Target, a bacterial DUF1579 domain-containing protein: MNNDFDFLVGTWNVRNRRLVSRLTGSDEWEEFPGRSTCGRYFGGAANIDEIVFPTKGFSGLTVRVFDPATELWSLHWASSARGVLDPPVVGRFEGSRGEFHADEEHEGTPVRCRFVWLVHGPDSCHWEQALSADGGQTWETNWTMDFTRA

Starting design, a 63-residue minibinder: RRSRRSFFIEAVYDPDTGTYYFYVYYGNGRLFRYAFRGEPTPATYLRYYRRVRRIALRILARQ

Computed backbone of the complex, before any changes:
Amino acid sequence: MNNDFDFLVGTWNVRNRRLVSRLTGSDEWEEFPGRSTCGRYFGGAANIDEIVFPTKGFSGLTVRVFDPATELWSLHWASSARGVLDPPVVGRFEGSRGEFHADEEHEGTPVRCRFVWLVHGPDSCHWEQALSADGGQTWETNWTMDFTRA
Amino acid sequence: RRSRRSFFIEAVYDPDTGTYYFYVYYGNGRLFRYAFRGEPTPATYLRYYRRVRRIALRILARQ
């Protein structure tokens, strides 16, 4: 539905947890704050957020666009450290849970990327990213965000 | 009419993750991203560029 991301509109304090090394079996995590601001466009069929990571010295921008023909969302990330809009993860919500995927390559190895959005209520939501190097049989979560409305 | 059998490659280094990212833009509108950890040296850039270009050429040959 084109209103699936309406919950995200506004300003959020974000608690980040991120795995230091991906696909190495490491359990070393870092935590850092974030501040997110999300705006709604196209009557809800698009949204754009910026998340600032003040202790890391960079920001991220996410552009999300709904395709009414497929009823799928495309979610595009850009880091201020790179200045390039990434290819999308693609998927949809089923109820309060959104699941999105892309095929990528990490260190010459094919991997599958997964985003999960969980809507807890009007003032609380969660995002996470995971990678699979075995075609989706097992997943390593490498970044989580817990959002609390500011 | 744009050629559907073309591509171009952009590379950027992300110091936050110590990673080179290679973006391949195909004439048919497809975009792929390749990630390689390493030092941002000309020799490393050229090695990864050649690898990514070889993959892109193989993808076009299969169409």

The site on the target comprised strand residues Arg18, Phe58, Ser79 and Glu104 to His106, together with loop residues Arg22, Ala81 to Pro87, Glu107 and Gly108. All structures and outcomes described here were computed rather than measured, and real binding may differ. The starting design could not be placed on the target with confidence, so its residues had no reliable contacts.

Round 1 combined Asp14→Asn, which removed a charge from the binder's first strand, with Ile55→Val, which shortened a side chain in its helix. The variant was inferior to the starting design by the score. Its placement was also uncertain, leaving no contacts to explain the difference.

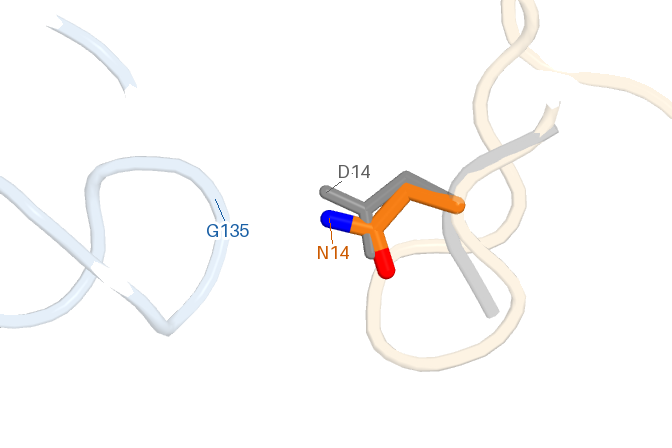
Asp14→Asn near target Gly135, with the old binder overlaid on the new pose and the old side chain in gray, the new one in orange and the target in blue. Each close-up shows one of several predicted models, with close polar atoms joined by dashes; only those that persist from model to model count as bonds in the text.

In round 2, Asp16→Gln put a longer, neutral side chain in the loop after the first strand. The score ranked this variant as inferior, and no dependable pose emerged.

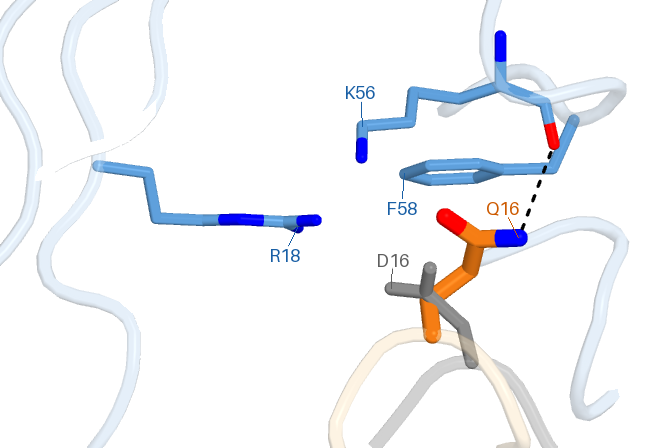
Asp16→Gln with target Arg18, Lys56 and Phe58.

Round 3 paired Val12→Gln in the first strand with Leu31→Val in the third, making one position polar and the other smaller. The result was inferior by the score. With the binding mode still unresolved, the cause was unclear.

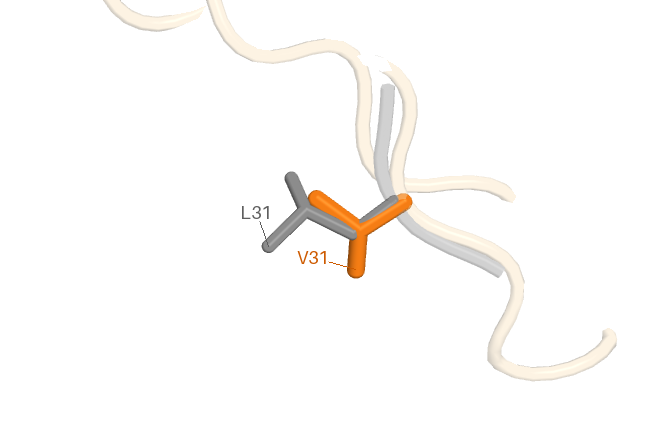
Leu31→Val with the old binder overlaid on the new pose and no target residue in range.

Round 4 tested Tyr23→Gln, exchanging an aromatic ring on the second strand for a flexible amide. By the score it was inferior to the start, and the binder again found no settled position.

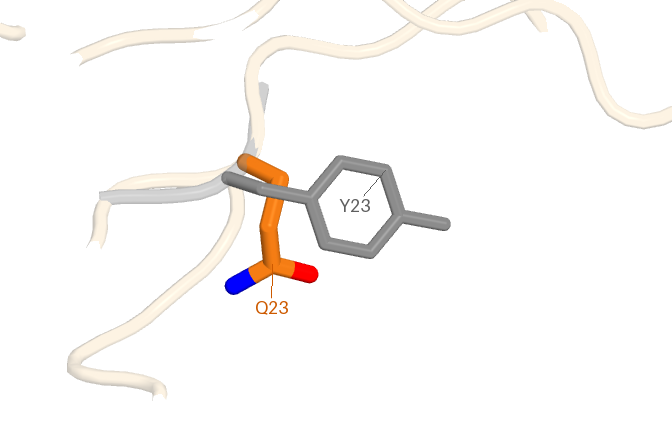
Tyr23→Gln in an overlay of the old binder on the new pose, with no target residue nearby.

Two positive charges were replaced in round 5, by Arg33→Ile in the third strand and Arg51→His in the helix. The pair proved inferior by the score. Neither new residue could be assigned a trustworthy contact.

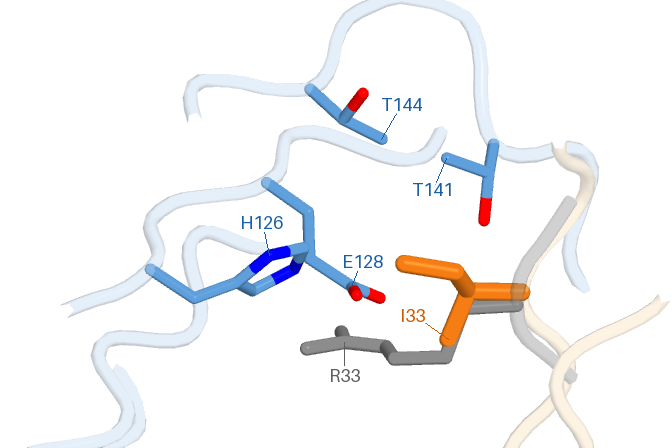
Arg33→Ile with target His126, Glu128, Thr141 and Thr144, the old binder overlaid on the new pose.

Round 6 removed two aromatic rings, through Tyr23→Thr in the second strand and Tyr34→Met in the third. This variant scored as inferior, and its orientation on the target remained doubtful.

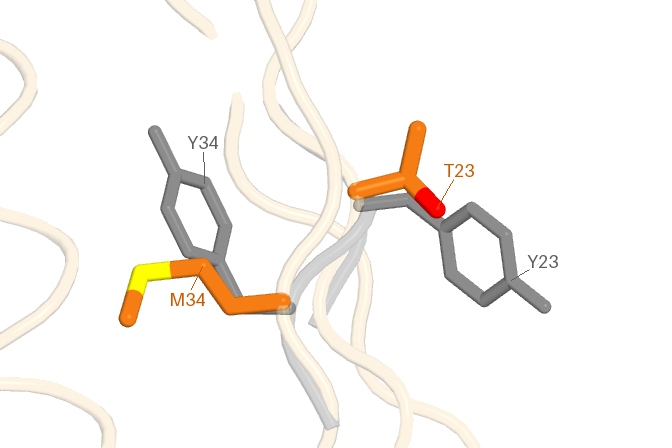
Tyr23→Thr and Tyr34→Met with the old binder overlaid on the new pose and no target residue close by.

In round 7, Tyr13→Arg added a charge to the first strand and Phe36→Met put a flexible side chain on the third. The outcome was inferior by the score, with no credible interface from which to infer a reason.

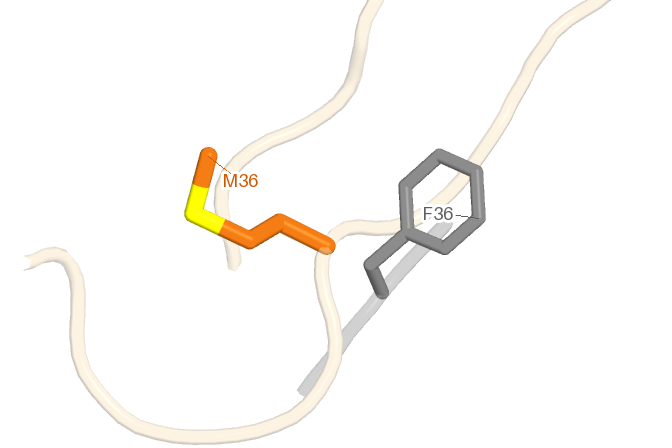
Phe36→Met in an overlay of the old binder on the new pose, with no target residue near enough to draw.

Round 8 introduced Tyr34→Arg alone, replacing a ring on the third strand with a long, positive side chain. It was inferior by the score and its pose was uncertain. The starting sequence remained the best design so far.

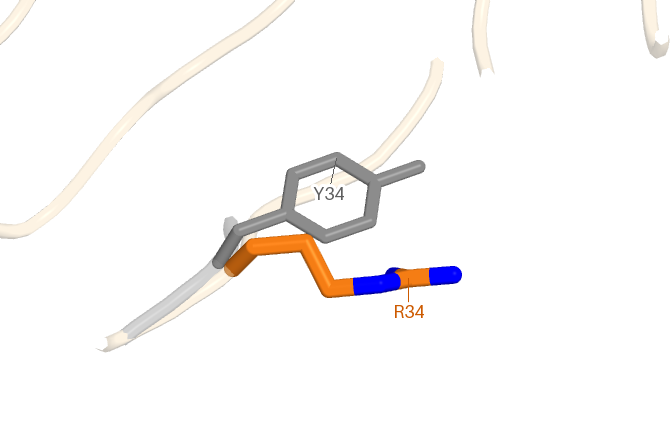
Tyr34→Arg with the old binder overlaid on the new pose and no target residue within reach.

Round 9 tested Ala35→Ser, adding a hydroxyl group to the third strand at a residue with no established contact. The variant was far superior by the score and became the best design so far. The binder now had a defined pose, in which Ser35 formed backbone-to-backbone hydrogen bonds with target Glu105 and Glu107 and a further hydrogen bond to target His106. This pattern suggested that the third strand paired with the target's strand, as in a β-sheet. Alanine has the same backbone groups, so the likely advantage of serine was a small polar side chain that could engage the histidine and help fix the alignment.

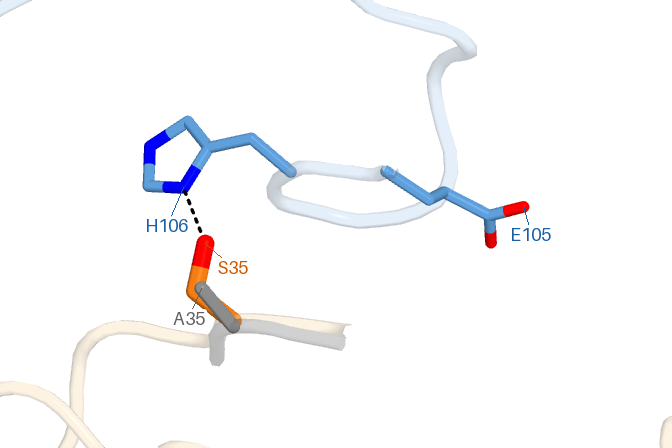
Ala35→Ser with target Glu105 and His106.

Round 10 combined Asp16→Pro with Leu31→Arg. In the Ser35 design, Asp16 formed salt bridges with target Arg18 and Lys56, while Leu31 rested against target Pro87. By the score the double mutant was far inferior, and it was not kept. It could no longer be placed reliably. Proline cannot form salt bridges and restricts a loop, and arginine is a poorer partner than leucine for a nonpolar ring, so either mutation could have been responsible.

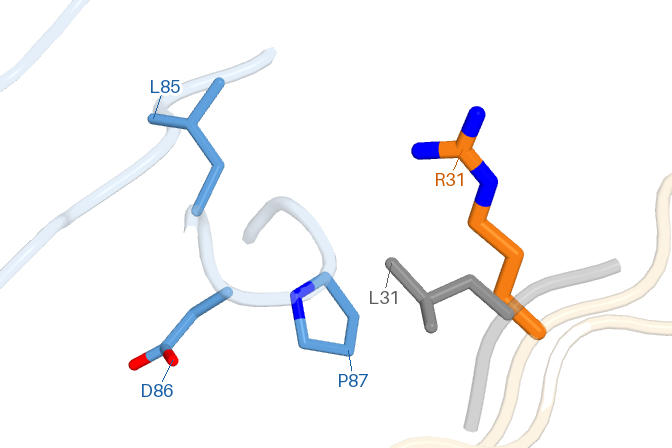
Leu31→Arg with target Leu85, Asp86 and Pro87, the variant overlaid on the earlier design's pose.

The single mutation in round 11 was Phe32→Leu, at a third-strand residue whose ring lay against target Asp103, Glu104 and Glu105. The score placed it as far inferior to the best design so far. Leu32 kept no consistent contact with the target. The lost packing may have contributed, as may leucine's weaker preference for β-strands, but hydrophobic character alone was evidently not enough here.

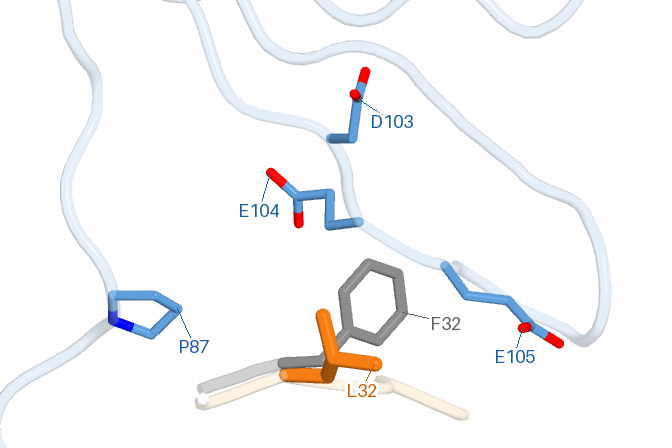
Phe32→Leu with target Pro87, Asp103, Glu104 and Glu105.

Round 12 brought together Glu10→Arg in the first strand and Thr19→Tyr in the second. Glu10 only grazed target Val84, and Thr19 had no persistent partner. The variant was superior by the score, and both mutations were carried forward with Ser35. Arg10 packed against target Val84, while Tyr19 lay against target His106 and hydrogen-bonded to the backbone of target Arg22. The longer side chains probably bridged gaps that the old ones had left, although their separate contributions were unknown. Elsewhere, binder Asp16 gained packing with target Phe58, and binder Arg33 came close to the like charge of target Arg22. Target Glu107 lost its packing with binder Phe36 and its salt bridge with binder Arg37.

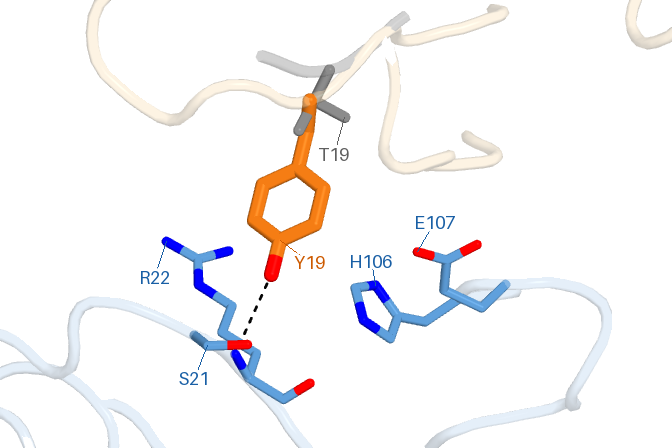
Thr19→Tyr with target Ser21, Arg22, His106 and Glu107.

In round 13, Phe32→Tyr and Arg33→Glu altered neighbors on the third strand. Phe32 packed along target Asp103 to Glu105. Arg33 formed salt bridges with target Asp86 and Glu104, lay against target Asp86 and Pro87, and shared a backbone hydrogen bond with target Glu105, although it was also near target Arg22 and Arg82. This design was far inferior by the score and was set aside. No reliable pose remained. Placing glutamate beside two acidic target residues was a plausible cause, but the hydroxyl added at position 32 could not be excluded.

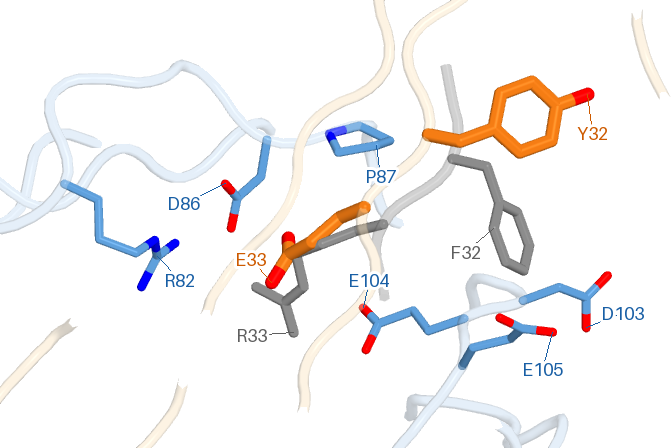
Arg33→Glu and Phe32→Tyr with target Arg82, Asp86, Pro87, Asp103, Glu104 and Glu105.

Round 14 tested Asp16→Val with Phe32→Ser. Asp16 had a salt bridge to target Arg18 and packed against target Phe58, and Phe32 still covered target Asp103 to Glu105. The combination scored as far inferior to the best design so far. Val16 contacted target Phe58 and Ala81 but could not replace the salt bridge, and Ser32 merely brushed target Pro87. Binder Arg33 also lost its packing with target Asp86 and its backbone hydrogen bond to target Glu105. The lost charge pair and a loosened strand pairing may both have mattered.

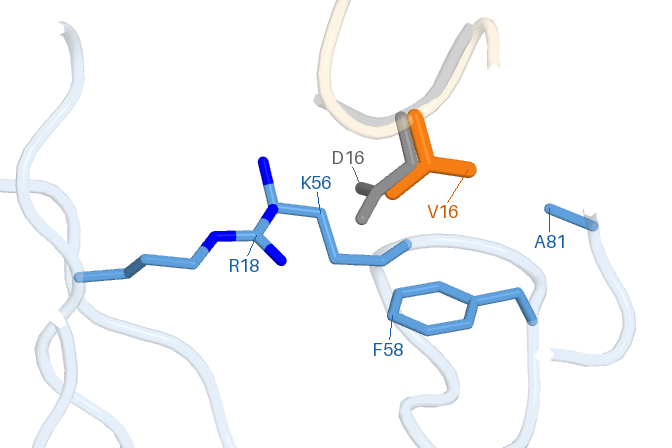
Asp16→Val with target Arg18, Lys56, Phe58 and Ala81.

Round 15 examined Tyr13→Ile, at a first-strand residue in marginal contact with target Ala81. By the score it was inferior, so tyrosine stayed. Ile13 touched target Ala81 just as lightly. Binder Arg51 gained packing with target Gly108, while binder Phe32 lost contact with target Glu105. The contacts at position 13 did not explain the result, which may have reflected an indirect shift in the binder.

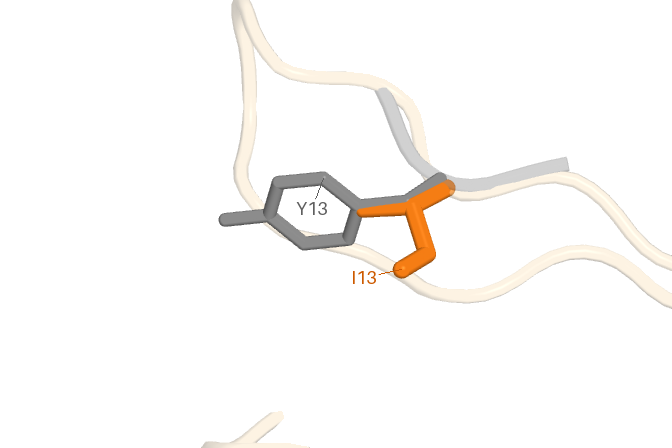
Tyr13→Ile, with no target residue close enough to be shown.

Round 16 paired Phe32→Thr with Arg37→Asp, in the loop after the third strand. Phe32 packed against target Asp103 to Glu105, while Arg37 hydrogen-bonded to target Ser21 and, through its backbone, to target Glu107. The variant was superior by the score and became the best design so far. Thr32 made only slight contact with target Pro87. Asp37 kept the backbone bond, hydrogen-bonded to target His106 and packed against target Glu107 despite their like charges. Binder Ser35 added a backbone hydrogen bond to target His106, binder Phe36 regained target Glu107, and binder Tyr21 gained a hydrogen bond to target Arg82. In exchange, binder Tyr19 lost its hydrogen bond to target Arg22, and binder Tyr23 stopped packing against target Asp86 and Pro87.

The ring at position 32 was therefore dispensable in this setting. β-Branched threonine may have supported the strand better than leucine or serine, or the added bonding around target His106 may have outweighed a cost at position 32. Neither mutation was tested alone.

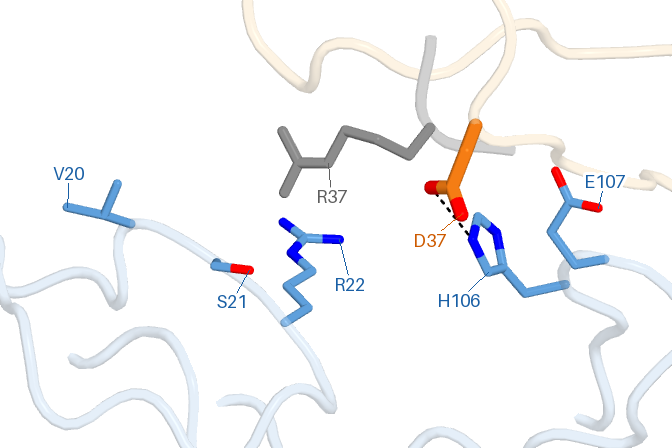
Arg37→Asp with target Val20, Ser21, Arg22, His106 and Glu107.

Round 17 combined Tyr21→Ser with Arg33→Phe. Tyr21 both packed against and hydrogen-bonded to target Arg82. Arg33, also near that arginine, bridged to target Asp86 and Glu104 and lay against target Pro87. The score ranked the variant as far inferior, and it was discarded. Its placement became uncertain, perhaps because serine was too short to reach target Arg82, because phenylalanine could not form the salt bridges, or both.

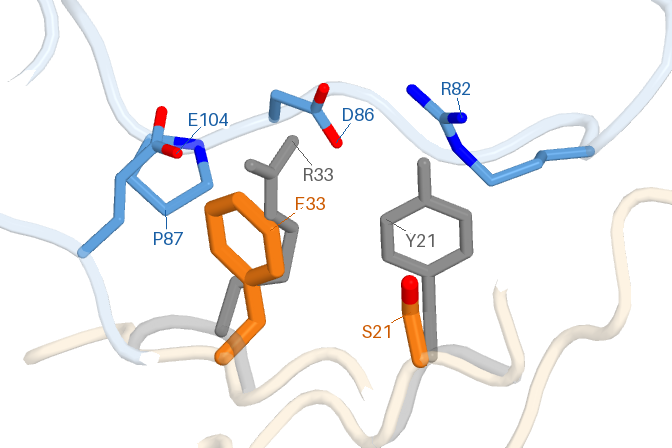
Arg33→Phe and Tyr21→Ser with target Arg82, Asp86, Pro87 and Glu104, the variant overlaid on the earlier design's pose.

The best design overall came from round 16 and carried Glu10→Arg, Thr19→Tyr, Phe32→Thr, Ala35→Ser and Arg37→Asp. It was far superior to the start by the score, and its interface was predicted with confidence.

Final design: RRSRRSFFIRAVYDPDTGYYYFYVYYGNGRLTRYSFDGEPTPATYLRYYRRVRRIALRILARQ

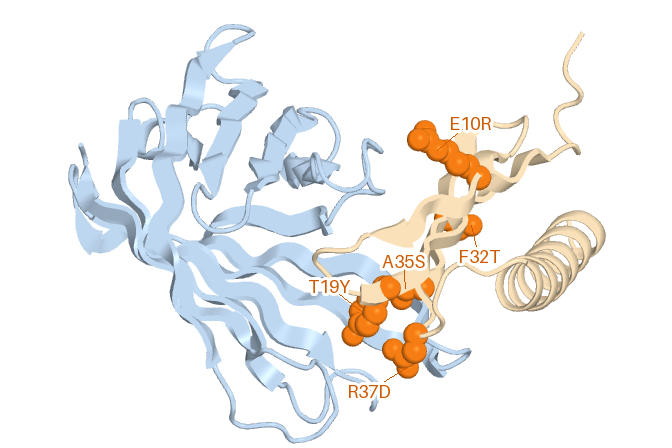
The whole final complex, with the target in pale blue, the binder in pale orange and the side chains that differ from the start as orange spheres.

Taken together, the predictions favored a binder strand paired with target Glu105 to Glu107, with a small hydrogen-bonding side chain at binder position 35. Serine there was the only gain traced to a single mutation. Target His106 was further surrounded by binder Tyr19 and Asp37, each introduced as half of a pair, while binder Tyr34 and Phe36 packed against target Glu105 and Glu107, respectively.

The favored design also matched the target's charges. Binder Arg33 faced target Asp86 and Glu104, and binder Arg51 faced target Glu105, while binder Asp14 and Asp16 paired with target Arg82 and Arg18, respectively. Tyrosines at binder positions 21 and 23 hydrogen-bonded to target Arg82, with Tyr23 also reaching target Asp86. Packing came from binder Val12 against target Arg82, Arg10 and Tyr23 against target Val84, and Leu31 against target Pro87.

The predictions disfavored leucine at binder position 32 and isoleucine at 13, each tested alone in a design with a defined pose. Threonine at 32 was supported only alongside Asp37. Every variant that replaced binder Asp16, Tyr21, Leu31 or Arg33 was also inferior, although those comparisons involved a second mutation or lacked a reliable pose. On that less direct evidence, the predictions favored keeping an acid at 16, a tyrosine at 21, a nonpolar side chain at 31 and a positive charge at 33.